The target is acyl-CoA-binding protein from Gammaproteobacteria.

Target sequence: MTFSQFCRRAIMPFHTQTVKDYAMSDLQKAFEEALNYVKTAEGDFSPSNEMKLEMYALYKQASEGDVSGSRPGMMDFVGRAKYDAWSKLQGVSKDEAMQRYVDVIADLKKRYS

Starting antibody Fv, with the heavy chain (HC) and light chain (LC) each numbered sequentially: VH: QVQLQESGPGLVKPSETLSLTCTVSGFSSSEDLDHWVRQAPGKGLEWLGVIASDGKTSYNTPFTSRLTISVDTSKNQFSLKLSSVTAADTAVYYCARSDDIPAEHWGQGTLVTVSS VL: EIVLTQSPDFQSVTPKEKVTITCRASQSTFLGVHWYQQKPDQSPKLLIKHSNQLASGIPSRFSGSGSGTDFTLTINSLEAEDAATYYCQQLSNYSITFGQGTKLEIK

Predicted structure:
Amino acid sequence: MTFSQFCRRAIMPFHTQTVKDYAMSDLQKAFEEALNYVKTAEGDFSPSNEMKLEMYALYKQASEGDVSGSRPGMMDFVGRAKYDAWSKLQGVSKDEAMQRYVDVIADLKKRYS
Amino acid sequence: QVQLQESGPGLVKPSETLSLTCTVSGFSSSEDLDHWVRQAPGKGLEWLGVIASDGKTSYNTPFTSRLTISVDTSKNQFSLKLSSVTAADTAVYYCARSDDIPAEHWGQGTLVTVSS
Amino acid sequence: EIVLTQSPDFQSVTPKEKVTITCRASQSTFLGVHWYQQKPDQSPKLLIKHSNQLASGIPSRFSGSGSGTDFTLTINSLEAEDAATYYCQQLSNYSITFGQGTKLEIK
């Protein structure tokens, strides 16, 4: 599975049209550009497992805010890791999460370009 | 300091049930996961299954029909029963404990021989 | 089920050399792999967690790397006590598997 395929399945679920149909700030435009970069990335671009969890958590916080839903069961190892990473961002504003996501992707671009 | 110790019979006859207990001493939390792993002589590690403190289990697919893992949190014990054993089940059996990280705590292992 | 395939199965090594062991997963592992060392007649000992994090008390000559499906354990300057069998392990949704092992012996 390529990094782009991973992102479509694990990091970037389908976004609802509602977010895209309304006026966007410069930060939201940068966030969408970062999401698109990750979605279309190819080749040997391969972030660490810790970075994948951070990207997932920031995406969820930026998109949905504080963690919601039930924590996955103890045997769902991947689901738990994702939920716990997201829950550590509780209280981080959506805008702060967007900015941090943009910063992470900018750093990744610098390392792999 | 967490310590694990396997106990049970070292010899089991074919077609009978292999039964082991792991006793855990030291700190425990509701996030602990308790594992059984075995190793046939000269072979690699084989994960058998895992149990959470709430009794929920996950078993390695080949063992789902023969394996039962149970926990007694009041005694800090968990156990393994493997039914209908054959010589292929001869192995060193390890218990191990993990939480949000892989197993850091292992018992010393106990050899169980399946022989007539 | 994710199958982990290690390479090589066996390697005869010289002290002070750099040793590299690989672990390949049949599918991408989101949590990476963990590495264990097992010396003869001993229980497994955790070396590396989450592909690249040294476990407590493990010497810095051990390191891990990789992501996706391809992972590497490196011993930068082999010592005699590193003769052992090494296993990679993954944990994914309701599944835990080990690689078949890589045995290192001293020449």

All structures and effects on binding described here come from a predictive model, not from laboratory measurement.

Trial 1 evaluates HC alanine 52 to tyrosine with LC asparagine 93 to tyrosine. This variant is predicted to bind more weakly than the starting design, which remains the reference, meaning the best design so far. HC Ala52 rests against target Met74, while LC Asn93 only grazes target residues Met75 to Val78. The rings may crowd this stretch, but the variant cannot be placed reliably, so neither can be singled out.

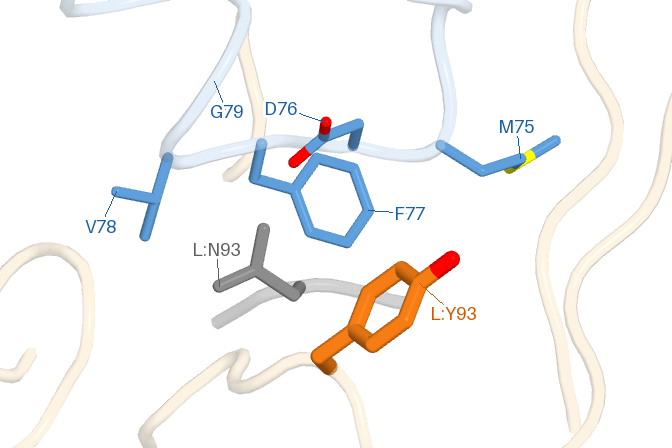
LC asparagine 93 to tyrosine is overlaid on the earlier pose near target Met75 to Gly79, with the old side chain gray, the new one orange and the target blue. Throughout, dashed lines are the polar contacts of just the one model drawn; a bond that most other predictions lack is treated as absent in the text.

When it comes to trial 2, with HC aspartate 99 to tyrosine, LC phenylalanine 30 to leucine and LC asparagine 93 to serine, predicted binding stays about where it was. LC Leu30 keeps the ring's contacts with target Lys52, Leu53, Val78 and Lys82 but gives up Phe6 and Ala10, which may be dispensable. The other two positions make little or no contact. The reference stands.

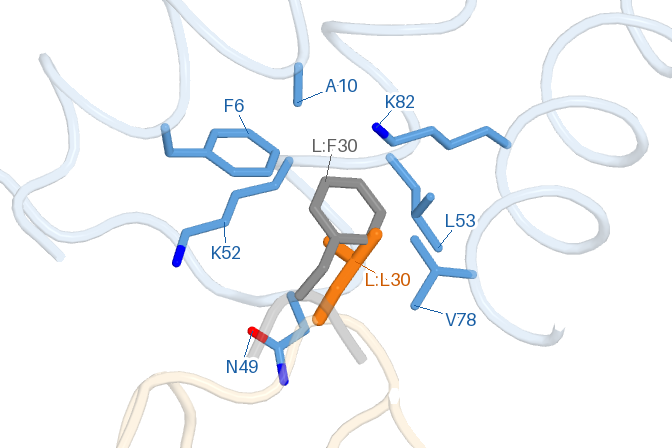
LC phenylalanine 30 to leucine is shown with target Phe6, Ala10, Lys52, Leu53, Val78 and Lys82.

In trial 3, mutating LC leucine 31 to lysine, glycine 32 to tyrosine and tyrosine 94 to tryptophan disfavors modelled binding. In the reference, which is kept, LC Leu31 lies against target Phe77 and Val78, and LC Tyr94 forms a backbone hydrogen bond with target Met75. No dependable pose emerges, though a charge beside that hydrophobic pair is one plausible cost.

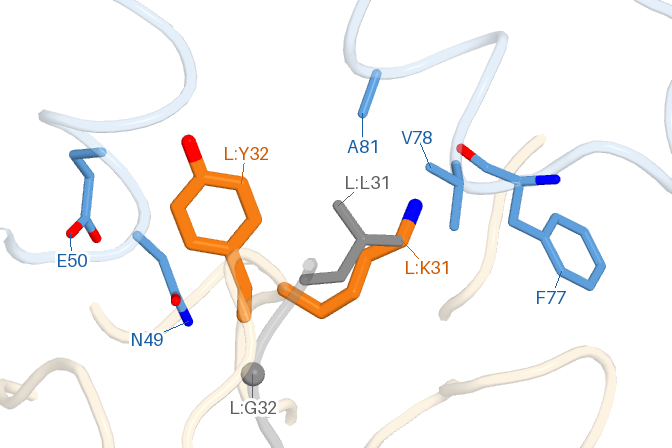
LC leucine 31 to lysine and glycine 32 to tyrosine are shown with target Asn49, Glu50, Phe77 and Val78.

Trial 4 combines HC serine 58 to tryptophan, LC leucine 91 to isoleucine and LC serine 95 to leucine, and the prediction places it below the reference. LC Leu91 originally sits against target Phe77, while the HC and LC serines skim target Met75 and Phe77, respectively. Larger residues may not fit there, but the new pose is too uncertain to tell. The mutations are dropped.

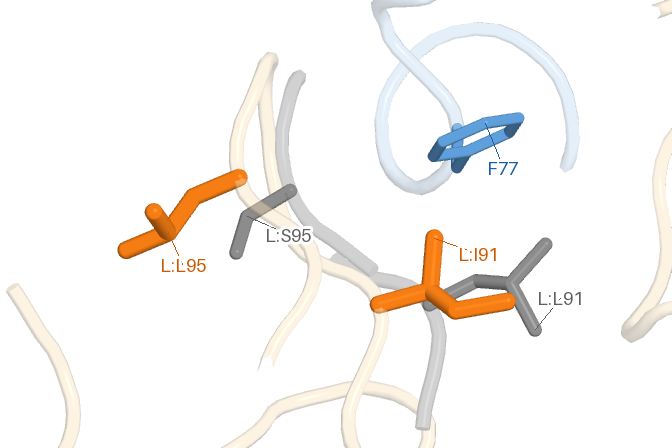
LC leucine 91 to isoleucine and serine 95 to leucine are shown beside target Phe77.

Against the reference, trial 5's HC alanine 52 to phenylalanine, LC glutamine 53 to lysine and LC serine 92 to tryptophan are predicted to leave a poorer binder. They put the hydrogen bond from LC Gln53 to target Glu50 at risk and add rings near target Met74 and Phe77. Without a trustworthy pose the cause stays open, and none is kept.

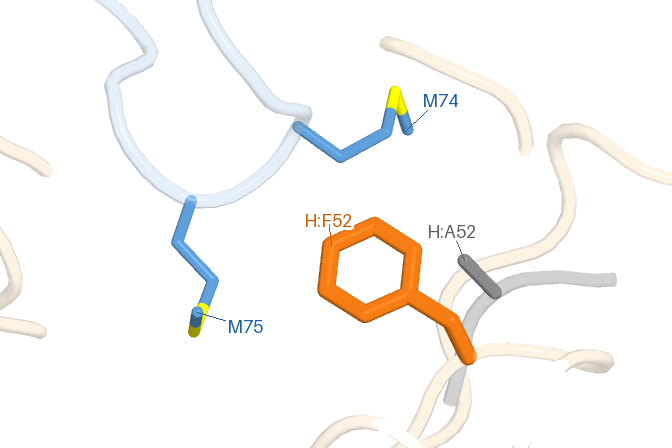
HC alanine 52 to phenylalanine is shown with target Met74 and Met75.

With HC alanine 52 to glycine in place in trial 6, predicted binding rises. Glycine only brushes target Met74 and Met75, and HC Leu33 loses its contact with Met75, but HC Asp54 now settles against Met74. Removing the methyl group may give the loop the room or flexibility to fit differently. This variant becomes the reference.

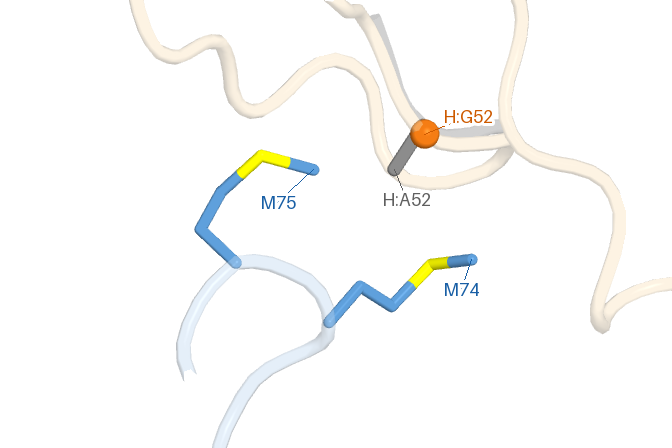
HC alanine 52 to glycine is shown with target Met74 and Met75.

Trial 7 evaluates HC serine 58 to tryptophan, LC asparagine 93 to alanine and LC tyrosine 94 to glutamine. This variant is predicted to bind far more weakly and is discarded. In the reference, HC Ser58 and LC Tyr94 both touch target Met75, and LC Asn93 meets target Val78. Disturbed packing around the methionine could explain the loss, although no reliable pose confirms it.

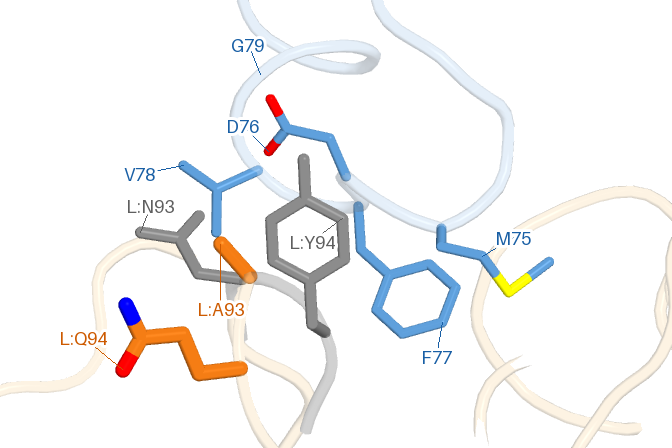
LC asparagine 93 to alanine and tyrosine 94 to glutamine are overlaid on the earlier pose near target Met75 to Gly79.

As for trial 8, with LC phenylalanine 30 to leucine, serine 95 to proline and isoleucine 96 to leucine, predicted binding gets better. The backbones of LC Thr29 and Leu30 gain hydrogen bonds to target Asn49, while LC Ser51 loses its own. HC Asp100 forms a salt bridge with target Arg80, and HC Leu33 regains target Met75. Meanwhile, HC Asp54 and Ser58 lose their methionine contacts, and LC positions 95 and 96 ease away from target Phe77. Since LC Leu30 also appears in the neutral trial 2, the gain may depend on the accompanying mutations. All three enter the reference.

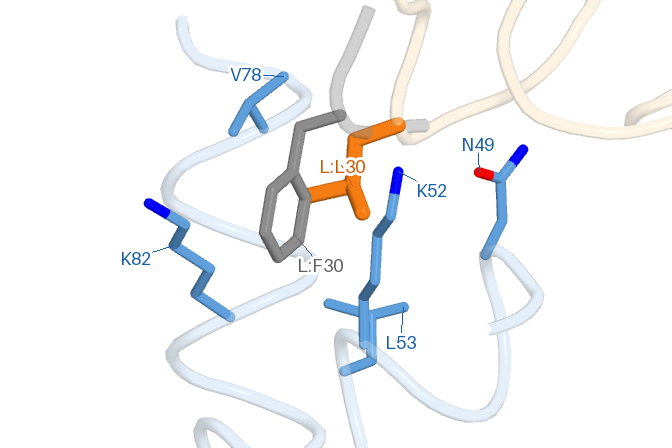
LC phenylalanine 30 to leucine is shown with target Asn49, Lys52, Leu53, Val78 and Lys82.

In trial 9, HC aspartate 99 to tyrosine with LC threonine 29 to leucine has a roughly neutral influence on modelled binding. HC Tyr99 finds no lasting contact. LC Leu29 keeps the hydrogen bond to target Asn49, plausibly because it uses the backbone, although LC Leu30 loses its equivalent bond. The reference is unchanged.

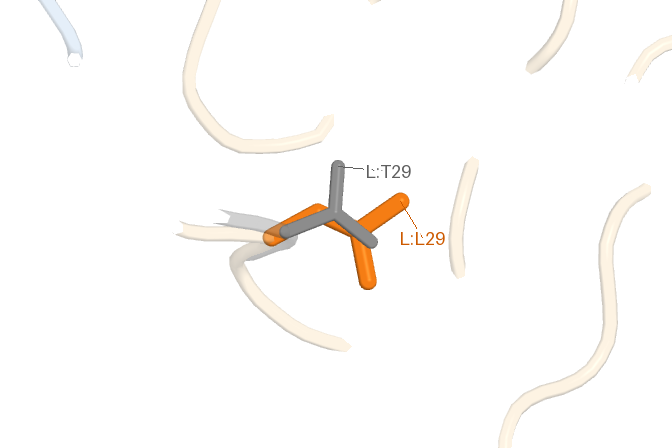
LC threonine 29 to leucine is shown with no target residue near enough to draw.

Trial 10 changes HC aspartate 99 to leucine, and the prediction places it about level with the reference, which stays. The aspartate only grazes target Phe77 and the leucine makes no steady contact, suggesting that neither charge nor hydrophobicity contributes much here.

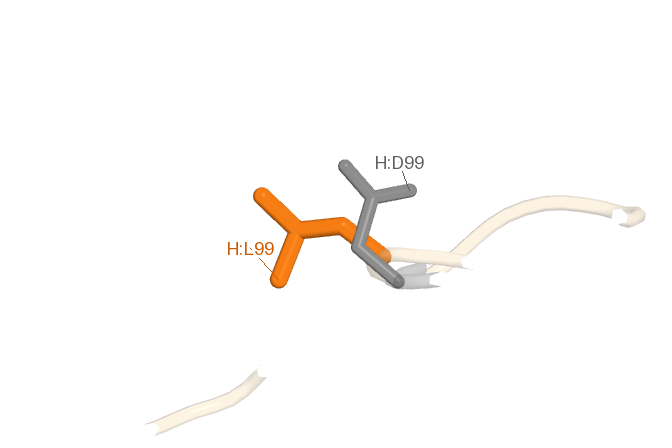
HC aspartate 99 to leucine is shown with no target residue near enough to draw.

Against the reference, trial 11's HC glycine 52 to phenylalanine and LC leucine 91 to tyrosine are predicted to leave a far poorer binder. HC Gly52 lightly touches target Met74, and LC Leu91 rests on target Phe77. Either site may be too tight for a ring, but the variant has no credible pose to inspect. Both mutations are dropped.

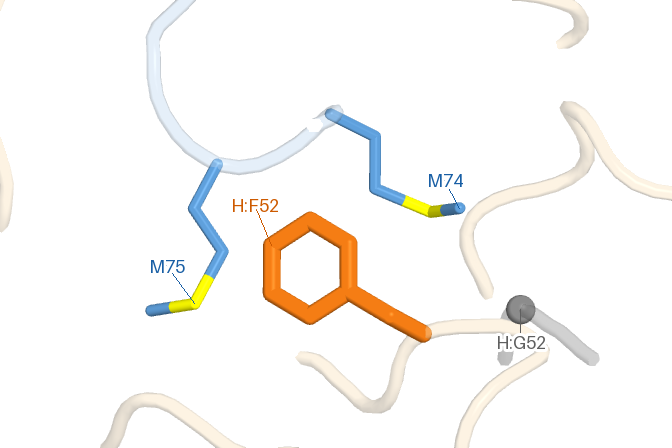
HC glycine 52 to phenylalanine is shown with target Met74 and Met75.

With HC isoleucine 101 to serine, HC proline 102 to tyrosine and LC serine 51 to threonine in place in trial 12, predicted binding stays about level. None of the original residues steadily touches the target. HC Ser101 now meets target Phe77, while HC Asp100 loses its salt bridge to target Arg80, and these changes may offset each other. The reference stands.

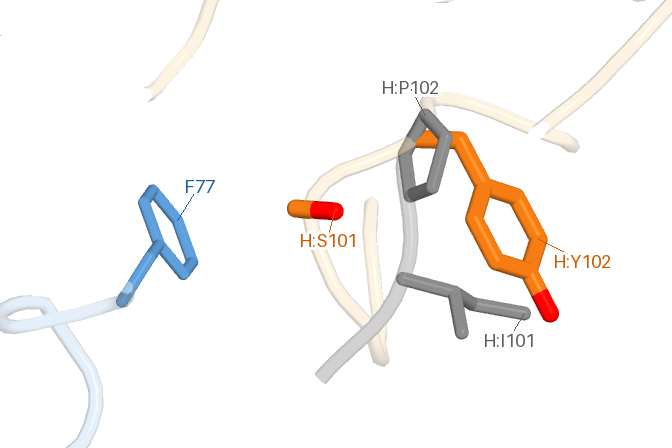
HC isoleucine 101 to serine and proline 102 to tyrosine are shown with target Phe77.

Trial 13 evaluates HC isoleucine 101 to serine, LC threonine 29 to valine and LC leucine 91 to threonine. This variant is predicted to bind more strongly and becomes the reference. HC Ser101 again reaches target Phe77 as the salt bridge to target Arg80 disappears. LC Val29 preserves the backbone bond to target Asn49, and the smaller LC Thr91 still touches Phe77. Comparison with trial 12 suggests that the LC mutations contribute, though their unchanged contacts do not show how.

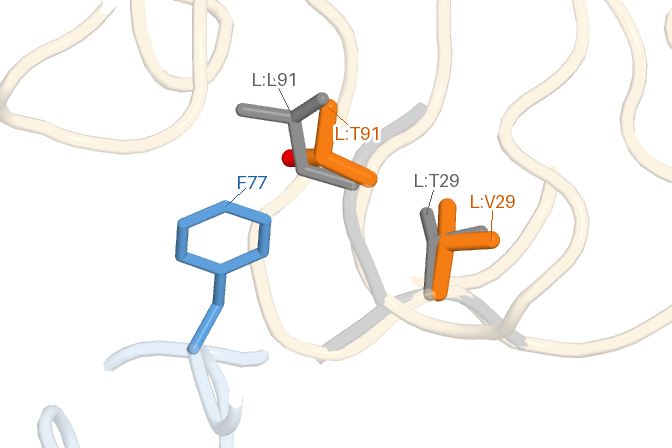
LC threonine 29 to valine and leucine 91 to threonine are shown with target Phe77, the earlier binder overlaid on the variant's pose.

When it comes to trial 14, with HC glycine 52 to tyrosine, LC leucine 30 to serine and LC tyrosine 94 to tryptophan, predicted binding gets much worse. Serine probably cannot replace the packing of LC Leu30 against target Lys52, Leu53 and Lys82, and the new rings may crowd target Met74 and Met75. The pose is unresolved, so these remain guesses. The reference is kept.

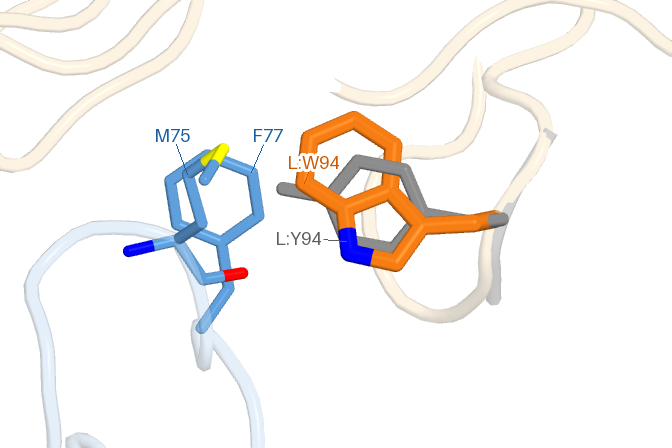
LC tyrosine 94 to tryptophan is overlaid on the earlier pose beside target Met75 and Phe77.

In trial 15, HC proline 102 to tyrosine with LC valine 33 to threonine favors modelled binding. Neither position holds a steady target contact before or after, yet the framework residue LC Ser67 gains hydrogen bonds to the backbone and side chain of target Asn49. The benefit seems indirect, perhaps through altered loop positioning. Both mutations join the reference.

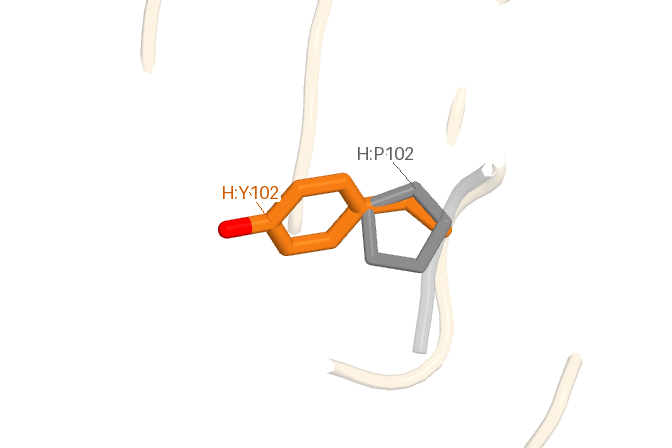
HC proline 102 to tyrosine is shown with no target residue near enough to draw.

Trial 16 changes LC leucine 30 to glutamine, and the prediction places it below the reference, which stays. Glutamine touches target Val78 in place of Lys52 and Leu53 and loses the backbone bond to target Asn49. LC Ser67 and Gly68 lose their bonds to Asn49 too. This lone mutation suggests that nonpolar packing here helps align the neighboring hydrogen bonds.

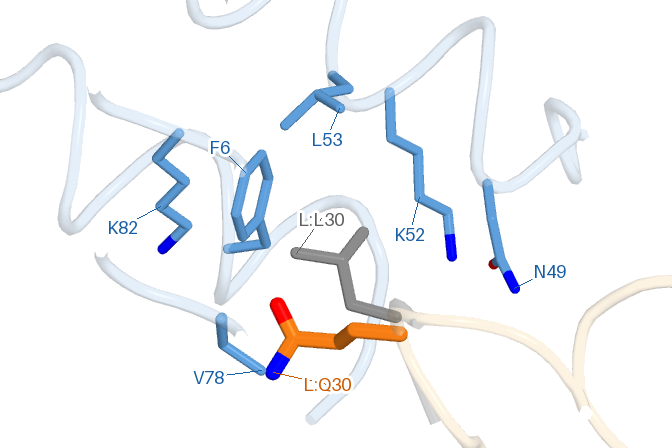
LC leucine 30 to glutamine is shown with target Asn49, Lys52, Leu53 and Val78.

Against the reference, trial 17's HC glycine 52 to tryptophan, HC aspartate 100 to tryptophan and LC leucine 30 to tyrosine are predicted to leave a far poorer binder. The tryptophans replace residues that only skim target Met74 and Phe77, and the tyrosine replaces a leucine seated on target Lys52 and Leu53. Excess bulk is a plausible cause, but no firm pose locates it. None is kept.

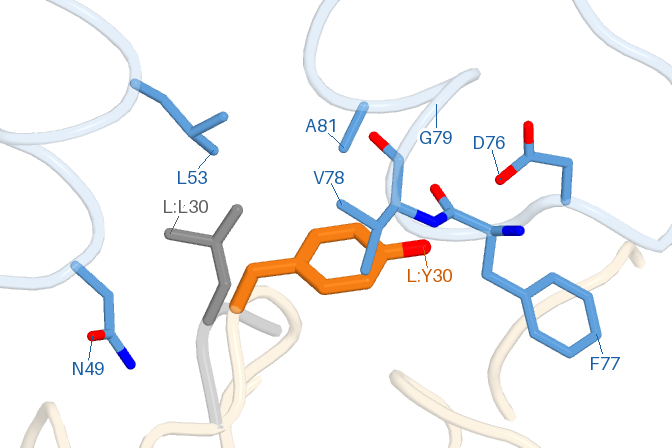
LC leucine 30 to tyrosine is overlaid on the earlier pose near target Asn49, Leu53, Phe77 and Val78.

The best design is that of trial 15, predicted to bind far better than the start and modelled with a confident interface. It carries HC Gly52, Ser101 and Tyr102, and LC Val29, Leu30, Thr33, Thr91, Pro95 and Leu96.

Final sequence: VH: QVQLQESGPGLVKPSETLSLTCTVSGFSSSEDLDHWVRQAPGKGLEWLGVIGSDGKTSYNTPFTSRLTISVDTSKNQFSLKLSSVTAADTAVYYCARSDDSYAEHWGQGTLVTVSS VL: EIVLTQSPDFQSVTPKEKVTITCRASQSVLLGTHWYQQKPDQSPKLLIKHSNQLASGIPSRFSGSGSGTDFTLTINSLEAEDAATYYCQQTSNYPLTFGQGTKLEIK

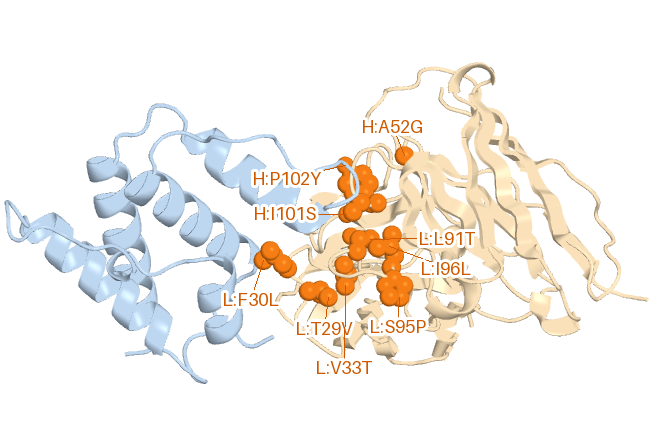
The final complex shows the target in pale blue and the binder in pale orange, with side chains that differ from the start as orange spheres.

The predictions favor a binder that surrounds target Met74, Met75, Phe77 and Val78 with small or medium side chains, including HC Leu33 and Ser101 and LC Leu31, Thr91 and Leu96, plus the ring of LC Tyr94. Glycine is preferred to alanine at HC 52, and leucine to glutamine at LC 30, against target Lys52 and Leu53. Polar contacts complete the interface: acidic HC Glu31 pairs with target Arg71 and Arg80, LC Asn52 bonds to target Glu50, and LC Ser67 joins the backbones of LC Val29, Leu30 and Gly68 in holding target Asn49. HC 99 appears tolerant. The predictions argue against aromatic residues at HC 52, tryptophan at HC 58 and replacing LC Tyr94, although each of these is tested only alongside other mutations.